# Mutating a helical minibinder against a Halogeometricum cupin

A glutamate sits on a loop of a cupin domain protein from Halogeometricum, offering its negative charge to a passing helix. Around it lie prolines, a strand glycine and more charged side chains. This patch is our target site, and the binder is an 89-residue minibinder with two long helices. Every structure and binding outcome here is predicted by computer, and none is measured.

The target sequence: MSDAEPVVKRAESIEYESVGAAEGMSKGVLVDASDGAPNFAIRRFVLEPGASVPKHTNEVEHEQYVLSGQYTVGIEGEEYEVAAGDSLLIPAGAVHWYRNDSEVEGTFLCAVPNGDDEIQVLEE

The starting binder: HKLSPAQKREFERQMDQIEARYAARRAEARRRWLERRAKVREKEAQGMPPGEAEARLARLMEELRIENERIDDAMQAEIARLKRKFRSQ

Structure prediction before any mutation:
Amino acid sequence: MSDAEPVVKRAESIEYESVGAAEGMSKGVLVDASDGAPNFAIRRFVLEPGASVPKHTNEVEHEQYVLSGQYTVGIEGEEYEVAAGDSLLIPAGAVHWYRNDSEVEGTFLCAVPNGDDEIQVLEE
Amino acid sequence: HKLSPAQKREFERQMDQIEARYAARRAEARRRWLERRAKVREKEAQGMPPGEAEARLARLMEELRIENERIDDAMQAEIARLKRKFRSQ
Repeated sequence: MSDAEPVVKRAESIEYESVGAAEGMSKGVLVDASDGAPNFAIRRFVLEPGASVPKHTNEVEHEQYVLSGQYTVGIEGEEYEVAAGDSLLIPAGAVHWYRNDSEVEGTFLCAVPNGDDEIQVLEE
Repeated sequence: HKLSPAQKREFERQMDQIEARYAARRAEARRRWLERRAKVREKEAQGMPPGEAEARLARLMEELRIENERIDDAMQAEIARLKRKFRSQ
């Protein structure tokens, strides 16, 4: 059995912060290491209408599940239109971006391993 | 070979500056888009036909998409130049 204590967070207690590199995207950390979760974090992202997230990479993979709306994700040069109920894997190091061209807010869950999520500064 | 710690900090500092400048440009583009969208909605409330309003809103969204694409392309070009600068040091 795990030694971690159970945690239940109410939806309204989650604080959302603007993602500094992106316009119209905000992030809410749902459960992570500060709650005692040892292996990965779950975050919820919001893409407002007209949101644009530039190309970037992460050192760890991101697994995503679309909760609502529809939007475009670019991954390694391919574009994918995604909608509520869709699942995505963004591999570690993959160049990706997001764009919400609709009039409706898009939202997704993102699971990410604990560890360094550092952008590689000298690699393409 | 790897950058020294001081070179790495300076590279990161310049990357942050690039990202901040382009985030500001995206924010301004989105702000203008929101303003123009609000004006179309106001005219719709004043009697503009719904089909005309929809067409104008679609055009505004396409213009924002194109502007954001140009902003991202410019940012990536600037990042590429920065990476090249630090590789050649």

In each trial, a script mutates the best binder so far, called the incumbent, and the variant is compared with it. Mutations always belong to the binder, and target residues are identified as such.

## Trial 1: positions 12 and 61

Q: What do p.Glu12Phe and p.Met61His do together?

A: Glu12, on the first helix, has no lasting target contact, while Met61, on the second, rests against the target's Asp101 and Ser102. The pair scores far below the incumbent in the prediction, with no reliable pose. A rigid ring may fit this loop less well than flexible methionine, though either mutation could be responsible.

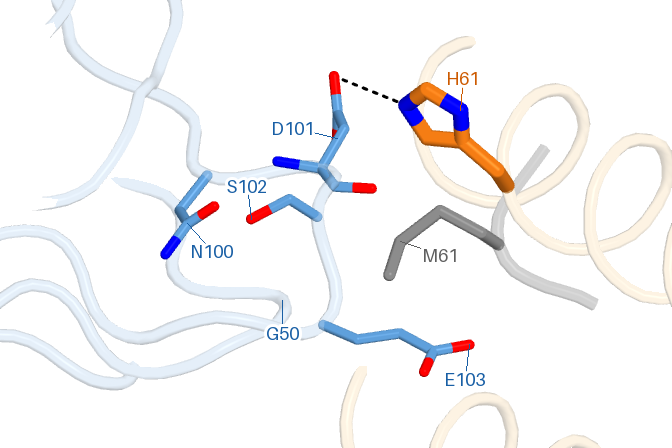
Here p.Met61His appears near the target's Gly50, Asp101 and Ser102, with the old side chain gray, the new one orange and target residues blue. The close-ups each come from a single predicted structure, whose polar contacts are dashed; the text counts only contacts that most of the models share.

## Trial 2: position 72

Q: How does p.Asp72Glu fare?

A: Asp72, on the second helix, lies against the target's Pro54. Computed binding goes down sharply, and the model cannot place the binder with confidence. The mutation keeps the charge and adds just one methylene, and the contacts do not explain so large a drop.

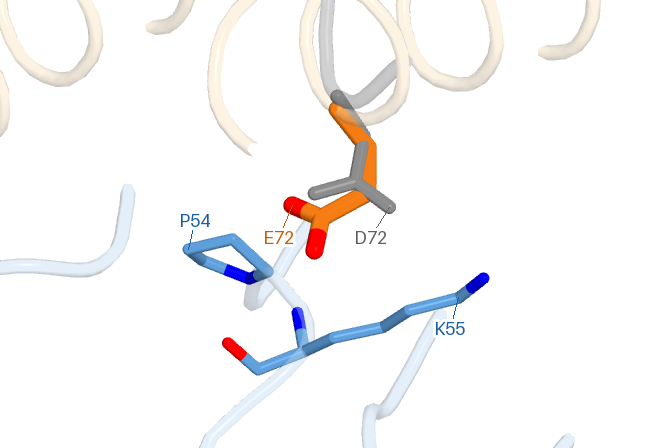
The p.Asp72Glu variant is laid onto the earlier pose beside the target's Pro54 and Lys55.

## Trial 3: positions 26 and 27

Q: What follows from p.Arg26His with p.Ala27Glu?

A: On the first helix, Arg26 hydrogen bonds to the backbone of the target's Ala21 and leans on its Pro54, while Ala27 only grazes its Glu23. The pair is predicted to be strongly deleterious, and no convincing complex emerges. Histidine lacks arginine's reach, and the new glutamate may repel the target's Glu23, but the two effects cannot be separated.

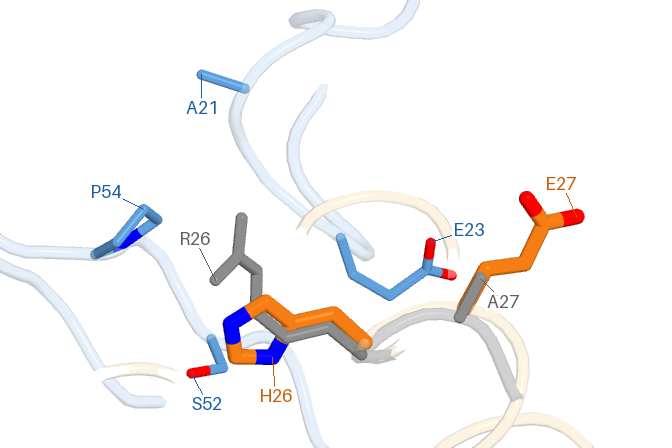
Both p.Arg26His and p.Ala27Glu are overlaid on the earlier pose near the target's Ala21, Glu23 and Pro54.

## Trial 4: positions 30 and 64

Q: What happens with p.Arg30Lys and p.Leu64Glu?

A: Arg30, on the first helix, lies along the target's Glu23, forms a salt bridge with it and hydrogen bonds to the target's Pro49 backbone. Leu64, on the second, covers the target's Gly50. The variant comes out far behind in the prediction, its placement uncertain. Lysine may struggle to serve both partners as arginine's forked tip does, or burying glutamate against the glycine may be costly.

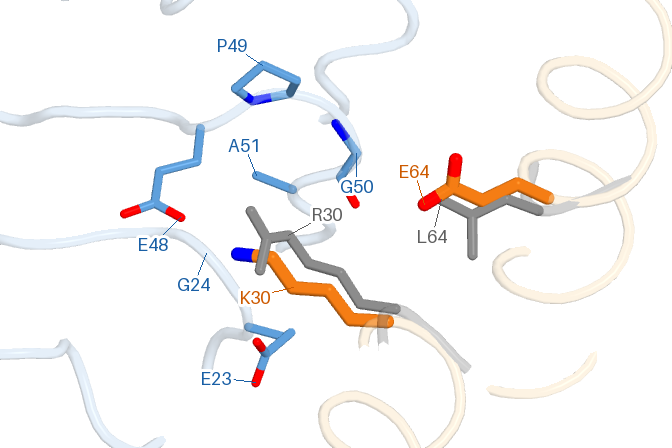
On the earlier pose, p.Arg30Lys and p.Leu64Glu are shown with the target's Glu23, Pro49 and Gly50.

## Trial 5: position 61

Q: What is the effect of p.Met61Tyr?

A: Met61 nestles against the target's Asp101 and Ser102. With tyrosine, the design is much less likely to bind, by the model, and has no dependable pose. This mutation stands alone, which strengthens the inference that the spot suits a slim, flexible side chain better than a ring.

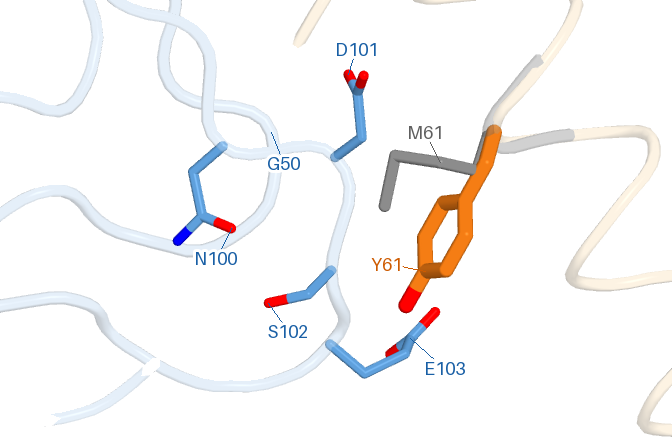
The p.Met61Tyr variant is superimposed on the earlier pose by the target's Gly50, Asp101 and Ser102.

## Trial 6: positions 26 and 88

Q: Where do p.Arg26Met and p.Ser88Gln leave the design?

A: Arg26 reaches the target's Ala21 backbone and Pro54, whereas Ser88, at the end of the second helix, makes no regular contact. The pair is predicted to be roughly neutral and is not kept. Gln88 also stays clear of the target, but the binder docks differently, with Met26 against the target's Glu76 and Val95. The tie therefore says little about methionine in the original pose.

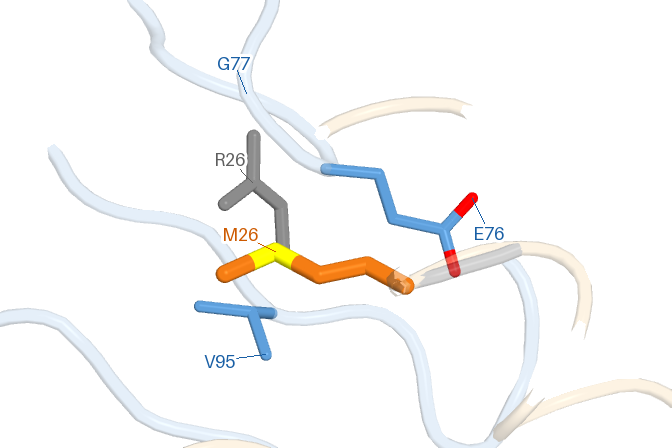
For p.Arg26Met, the old binder is laid onto the new pose near the target's Glu76, Gly77 and Val95.

## Trial 7: positions 30 and 41

Q: How does the model respond to p.Arg30Leu plus p.Arg41Met?

A: These first-helix arginines form salt bridges, Arg30 with the target's Glu23 and Arg41 with its Glu103. Computed binding falls steeply, and no pose is trustworthy. Neither replacement can pair with a carboxylate, a plausible cause, although each one's share is unknown.

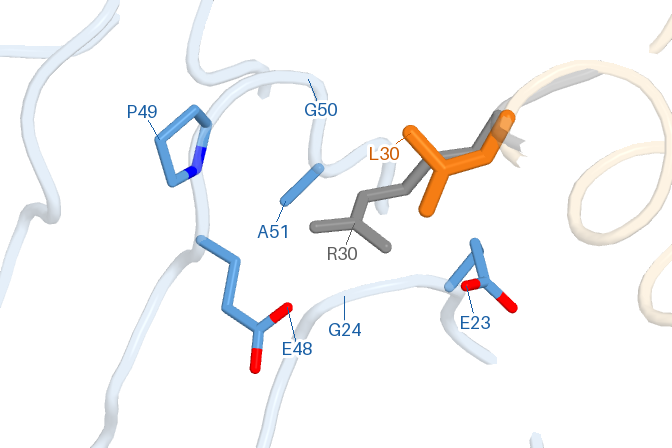
An overlay on the earlier pose shows p.Arg30Leu among the target's Glu23, Glu48 and Pro49.

## Trial 8: position 65

Q: What does p.Arg65Phe do?

A: Arg65, on the second helix, presses against the target's Arg99, bringing like charges close. The variant scores far below the incumbent, with no settled predicted pose. Removing an apparent repulsion is not enough: arginines can stack, and the target's nearby Asp101 may favor a positive neighbor.

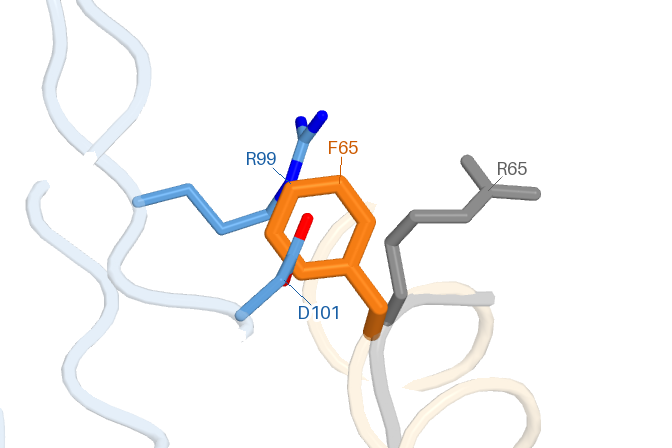
The p.Arg65Phe variant is placed on the earlier pose next to the target's Arg99 and Asp101.

## Trial 9: position 11

Q: What comes of p.Phe11Asp?

A: Phe11, early in the first helix, touches the target's Val121. Computed binding is about unchanged, and the incumbent stays. Asp11 makes no persistent contact, so this hydrophobic touch seems to contribute little at this stage.

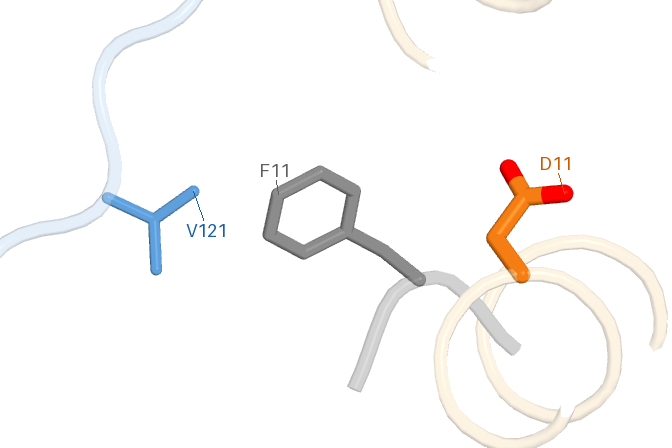
A close-up shows p.Phe11Asp with the target's Val121.

## Trial 10: position 41

Q: How does p.Arg41Tyr compare?

A: Arg41 pairs with the target's Glu103. The variant comes out behind in the prediction, a clear but not drastic loss, and its pose is uncertain. Tyrosine can donate a hydrogen bond but has no positive charge, which suggests that the salt bridge matters.

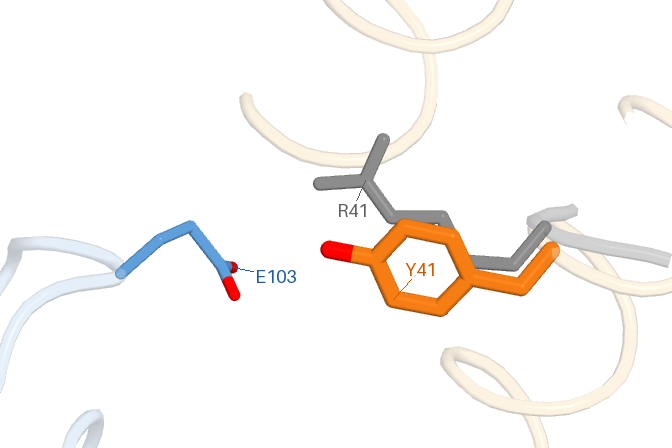
This view shows p.Arg41Tyr and the target's Glu103.

## Trial 11: position 27

Q: What happens with p.Ala27His?

A: Ala27 makes only glancing contact with the target's Glu23. The mutation is predicted to be beneficial, and the variant becomes the incumbent. His27 lies against that glutamate and hydrogen bonds to it, while Met61 loses touch with the target's Ser102. Histidine probably helps by spanning a gap that alanine leaves open and offering the carboxylate a donor.

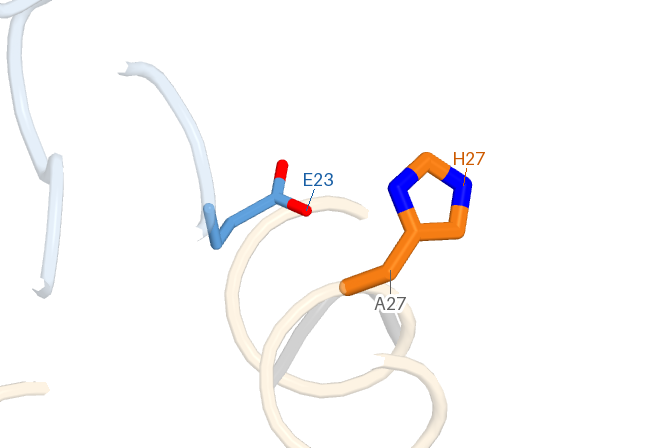
The p.Ala27His mutation is drawn beside the target's Glu23.

## Trial 12: position 61

Q: How does p.Met61Tyr behave with His27 present?

A: Met61 now rests on the target's Asp101. Computed binding drops heavily, and the model finds no firm placement. The same result on two backgrounds suggests that tyrosine's bulk is a poor fit here.

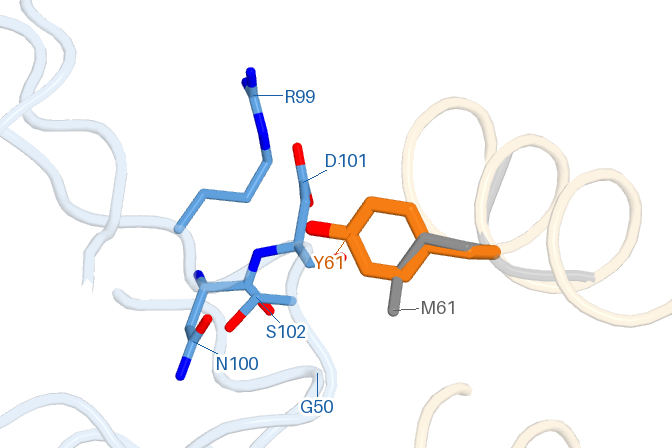
Laid onto the earlier pose, p.Met61Tyr appears with the target's Gly50, Arg99, Asp101 and Ser102.

## Trial 13: position 30

Q: What does p.Arg30Leu do by itself?

A: Arg30 now forms salt bridges with the target's Glu23 and Glu48 and still hydrogen bonds to its Pro49 backbone. The variant is far less likely to bind, by the model, and lacks a credible pose. Leucine can make none of these polar interactions, so their loss is the likely cause.

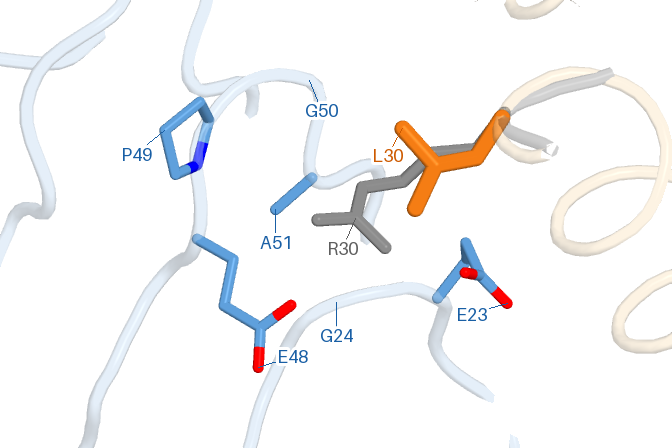
The target's Glu23, Glu48 and Pro49 are drawn with p.Arg30Leu, overlaid on the earlier pose.

## Trial 14: positions 26 and 33

Q: What is the result of p.Arg26Met with p.Trp33Tyr?

A: Arg26 contacts the target's Ala21 backbone, Glu23 and Pro54. Trp33, further along the first helix, covers the target's Pro49 and Gly50. The pair is predicted to be severely deleterious, leaving the docking unresolved. Methionine gives up a hydrogen bond and tyrosine offers a smaller ring face, and either could matter.

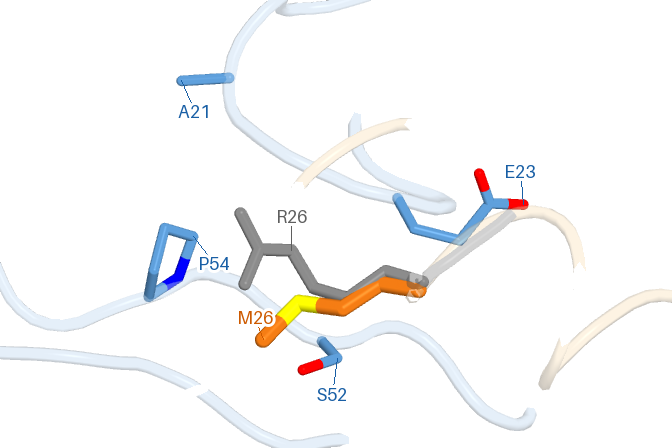
Set on the earlier pose, p.Arg26Met is shown near the target's Ala21, Glu23 and Pro54.

## Trial 15: positions 12 and 72

Q: How do p.Glu12Lys and p.Asp72Glu fare together?

A: Glu12 has no stable contact, and Asp72 sits against the target's Pro54. The pair comes out ahead in the prediction, and both mutations are carried forward. Lys12 stays off the target, while Glu72 touches the target's Pro54 and Lys55 and hydrogen bonds to the latter's backbone.

Elsewhere, Arg37 picks up a salt bridge with the target's Glu103, and Met61 meets its Gly50. Arg26 loses its hydrogen bond to the target's Ala21, and Asn68 leaves the target's Ser52.

Glutamate's extra reach may help, but p.Asp72Glu alone scored far below the starting design. The difference could lie in His27 or in Lys12, whose charge may suit this acidic target, so neither new mutation earns sole credit.

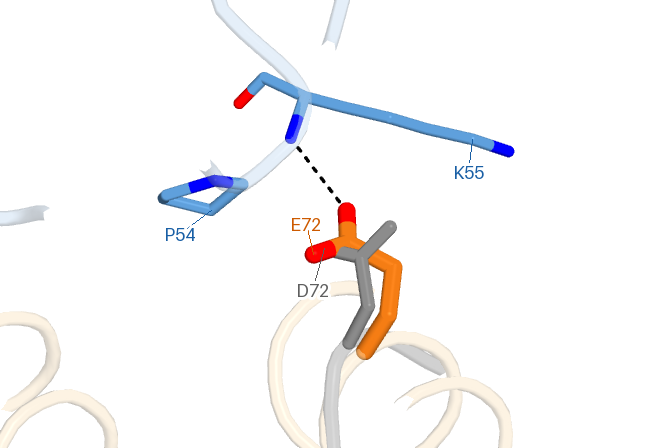
The p.Asp72Glu mutation is shown with the target's Pro54 and Lys55.

## Trial 16: position 15

Q: What follows from p.Met15Ile?

A: Met15, on the first helix, has no consistent target contact. Computed binding goes down a long way, with no reliable pose. The contacts offer no explanation, though isoleucine's branching close to the backbone might disturb the helix.

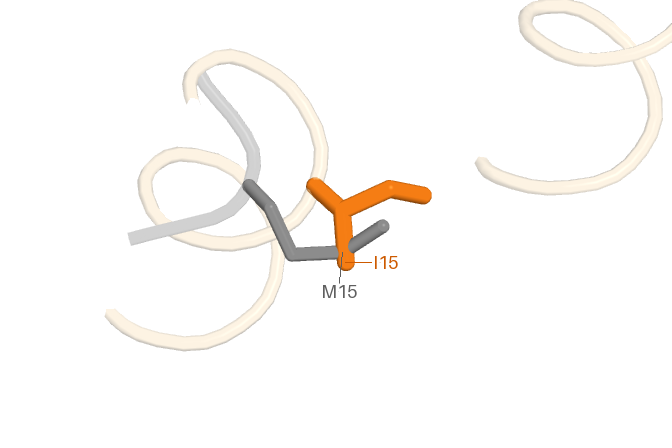
In this close-up of p.Met15Ile, no target residue is near enough to be drawn.

## Trial 17: position 65

Q: What is the effect of p.Arg65Ile?

A: Arg65 still sits against the target's like-charged Arg99. The variant falls far behind in the prediction and cannot be docked confidently. Since both aromatic and aliphatic replacements fare poorly, the position probably calls for arginine's length or polar tip.

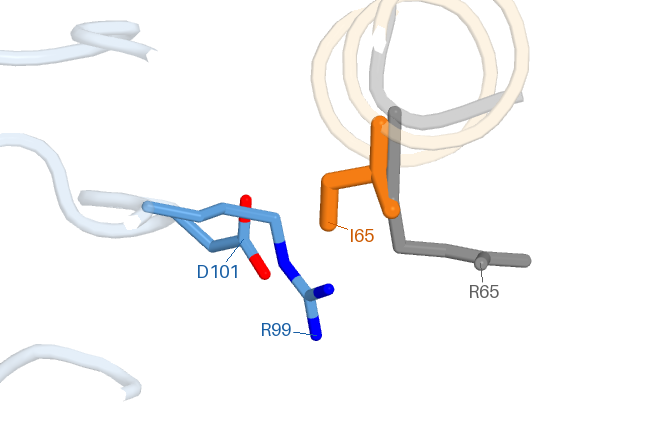
The p.Arg65Ile variant is overlaid on the earlier pose with the target's Arg99 and Asp101.

## Trial 18: position 19

Q: What does p.Glu19Phe do?

A: Glu19, on the first helix, holds no steady contact with the target. The variant is more likely to bind, by the model, and takes over as the incumbent. Phe19 settles against the target's Pro54, Ile119 and Val121. The ring likely buries a hydrophobic patch that a charged glutamate could not use.

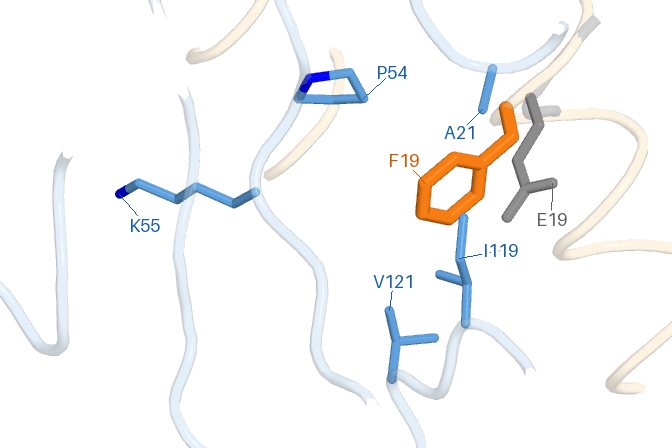
Here p.Glu19Phe is drawn with the target's Pro54, Ile119 and Val121.

## Trial 19: position 37

Q: How does p.Arg37Trp turn out?

A: Arg37, on the first helix, lies against the target's Glu103 and forms a salt bridge with it. The variant scores far below the incumbent in the prediction. Trp37 still touches that glutamate and hydrogen bonds to it, but the charge pairing is gone. Phe19 also loses the target's Pro54 and Ile119, and Ala23 loses the target's Ala21, suggesting that the bulky ring shifts the whole helix.

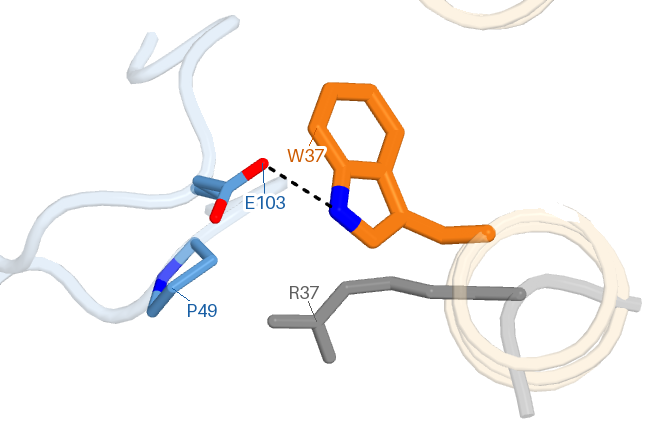
The p.Arg37Trp mutation appears with the target's Pro49 and Glu103.

## What this target wants

The best design carries p.Glu12Lys, p.Glu19Phe, p.Ala27His and p.Asp72Glu. It comes out far ahead of the start in the prediction, with a confidently modelled interface.

Its sequence: HKLSPAQKREFKRQMDQIFARYAARRHEARRRWLERRAKVREKEAQGMPPGEAEARLARLMEELRIENERIEDAMQAEIARLKRKFRSQ

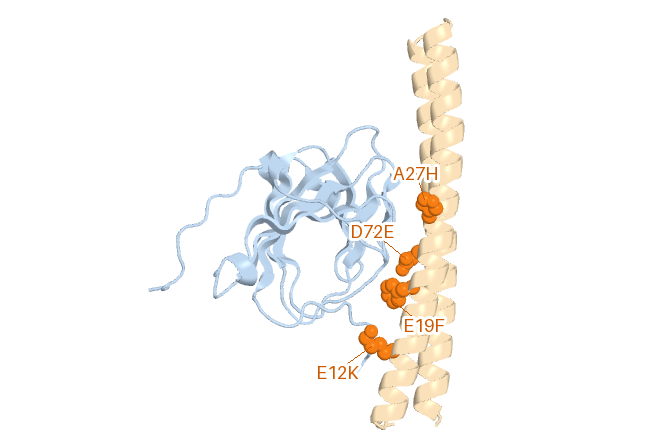
The whole final complex shows the target in pale blue and the binder in pale orange, with side chains that differ from the start as orange spheres.

The predictions favor positive charges and hydrogen bond donors facing the target's loop glutamates. Arg30 and His27 engage the target's Glu23, while Arg37 and Arg41 pair with its Glu103. Uncharged replacements at binder positions 30, 37 and 41 all lower computed binding.

They also favor covering the target's nonpolar surfaces, with Phe19 on its Pro54, Ile119 and Val121, and flexible Met61 across its Gly50, Asp101 and Ser102. Trp33 and Leu64 cover that glycine too, and Arg26 lies on the target's Glu23 and Pro54, though none of these three was mutated alone. Glu72 reaches the target's Lys55 backbone, but is favored only in the company of Lys12 and His27.

The model argues against rings at binder position 61, hydrophobic replacements for Arg65 and isoleucine for Met15, which touches the target's Val121 in the final complex. Overall, it favors keeping the binder's salt bridges and adding matching chemistry where a side chain falls short: a donor beside a carboxylate, and an aromatic ring over a hydrophobic patch.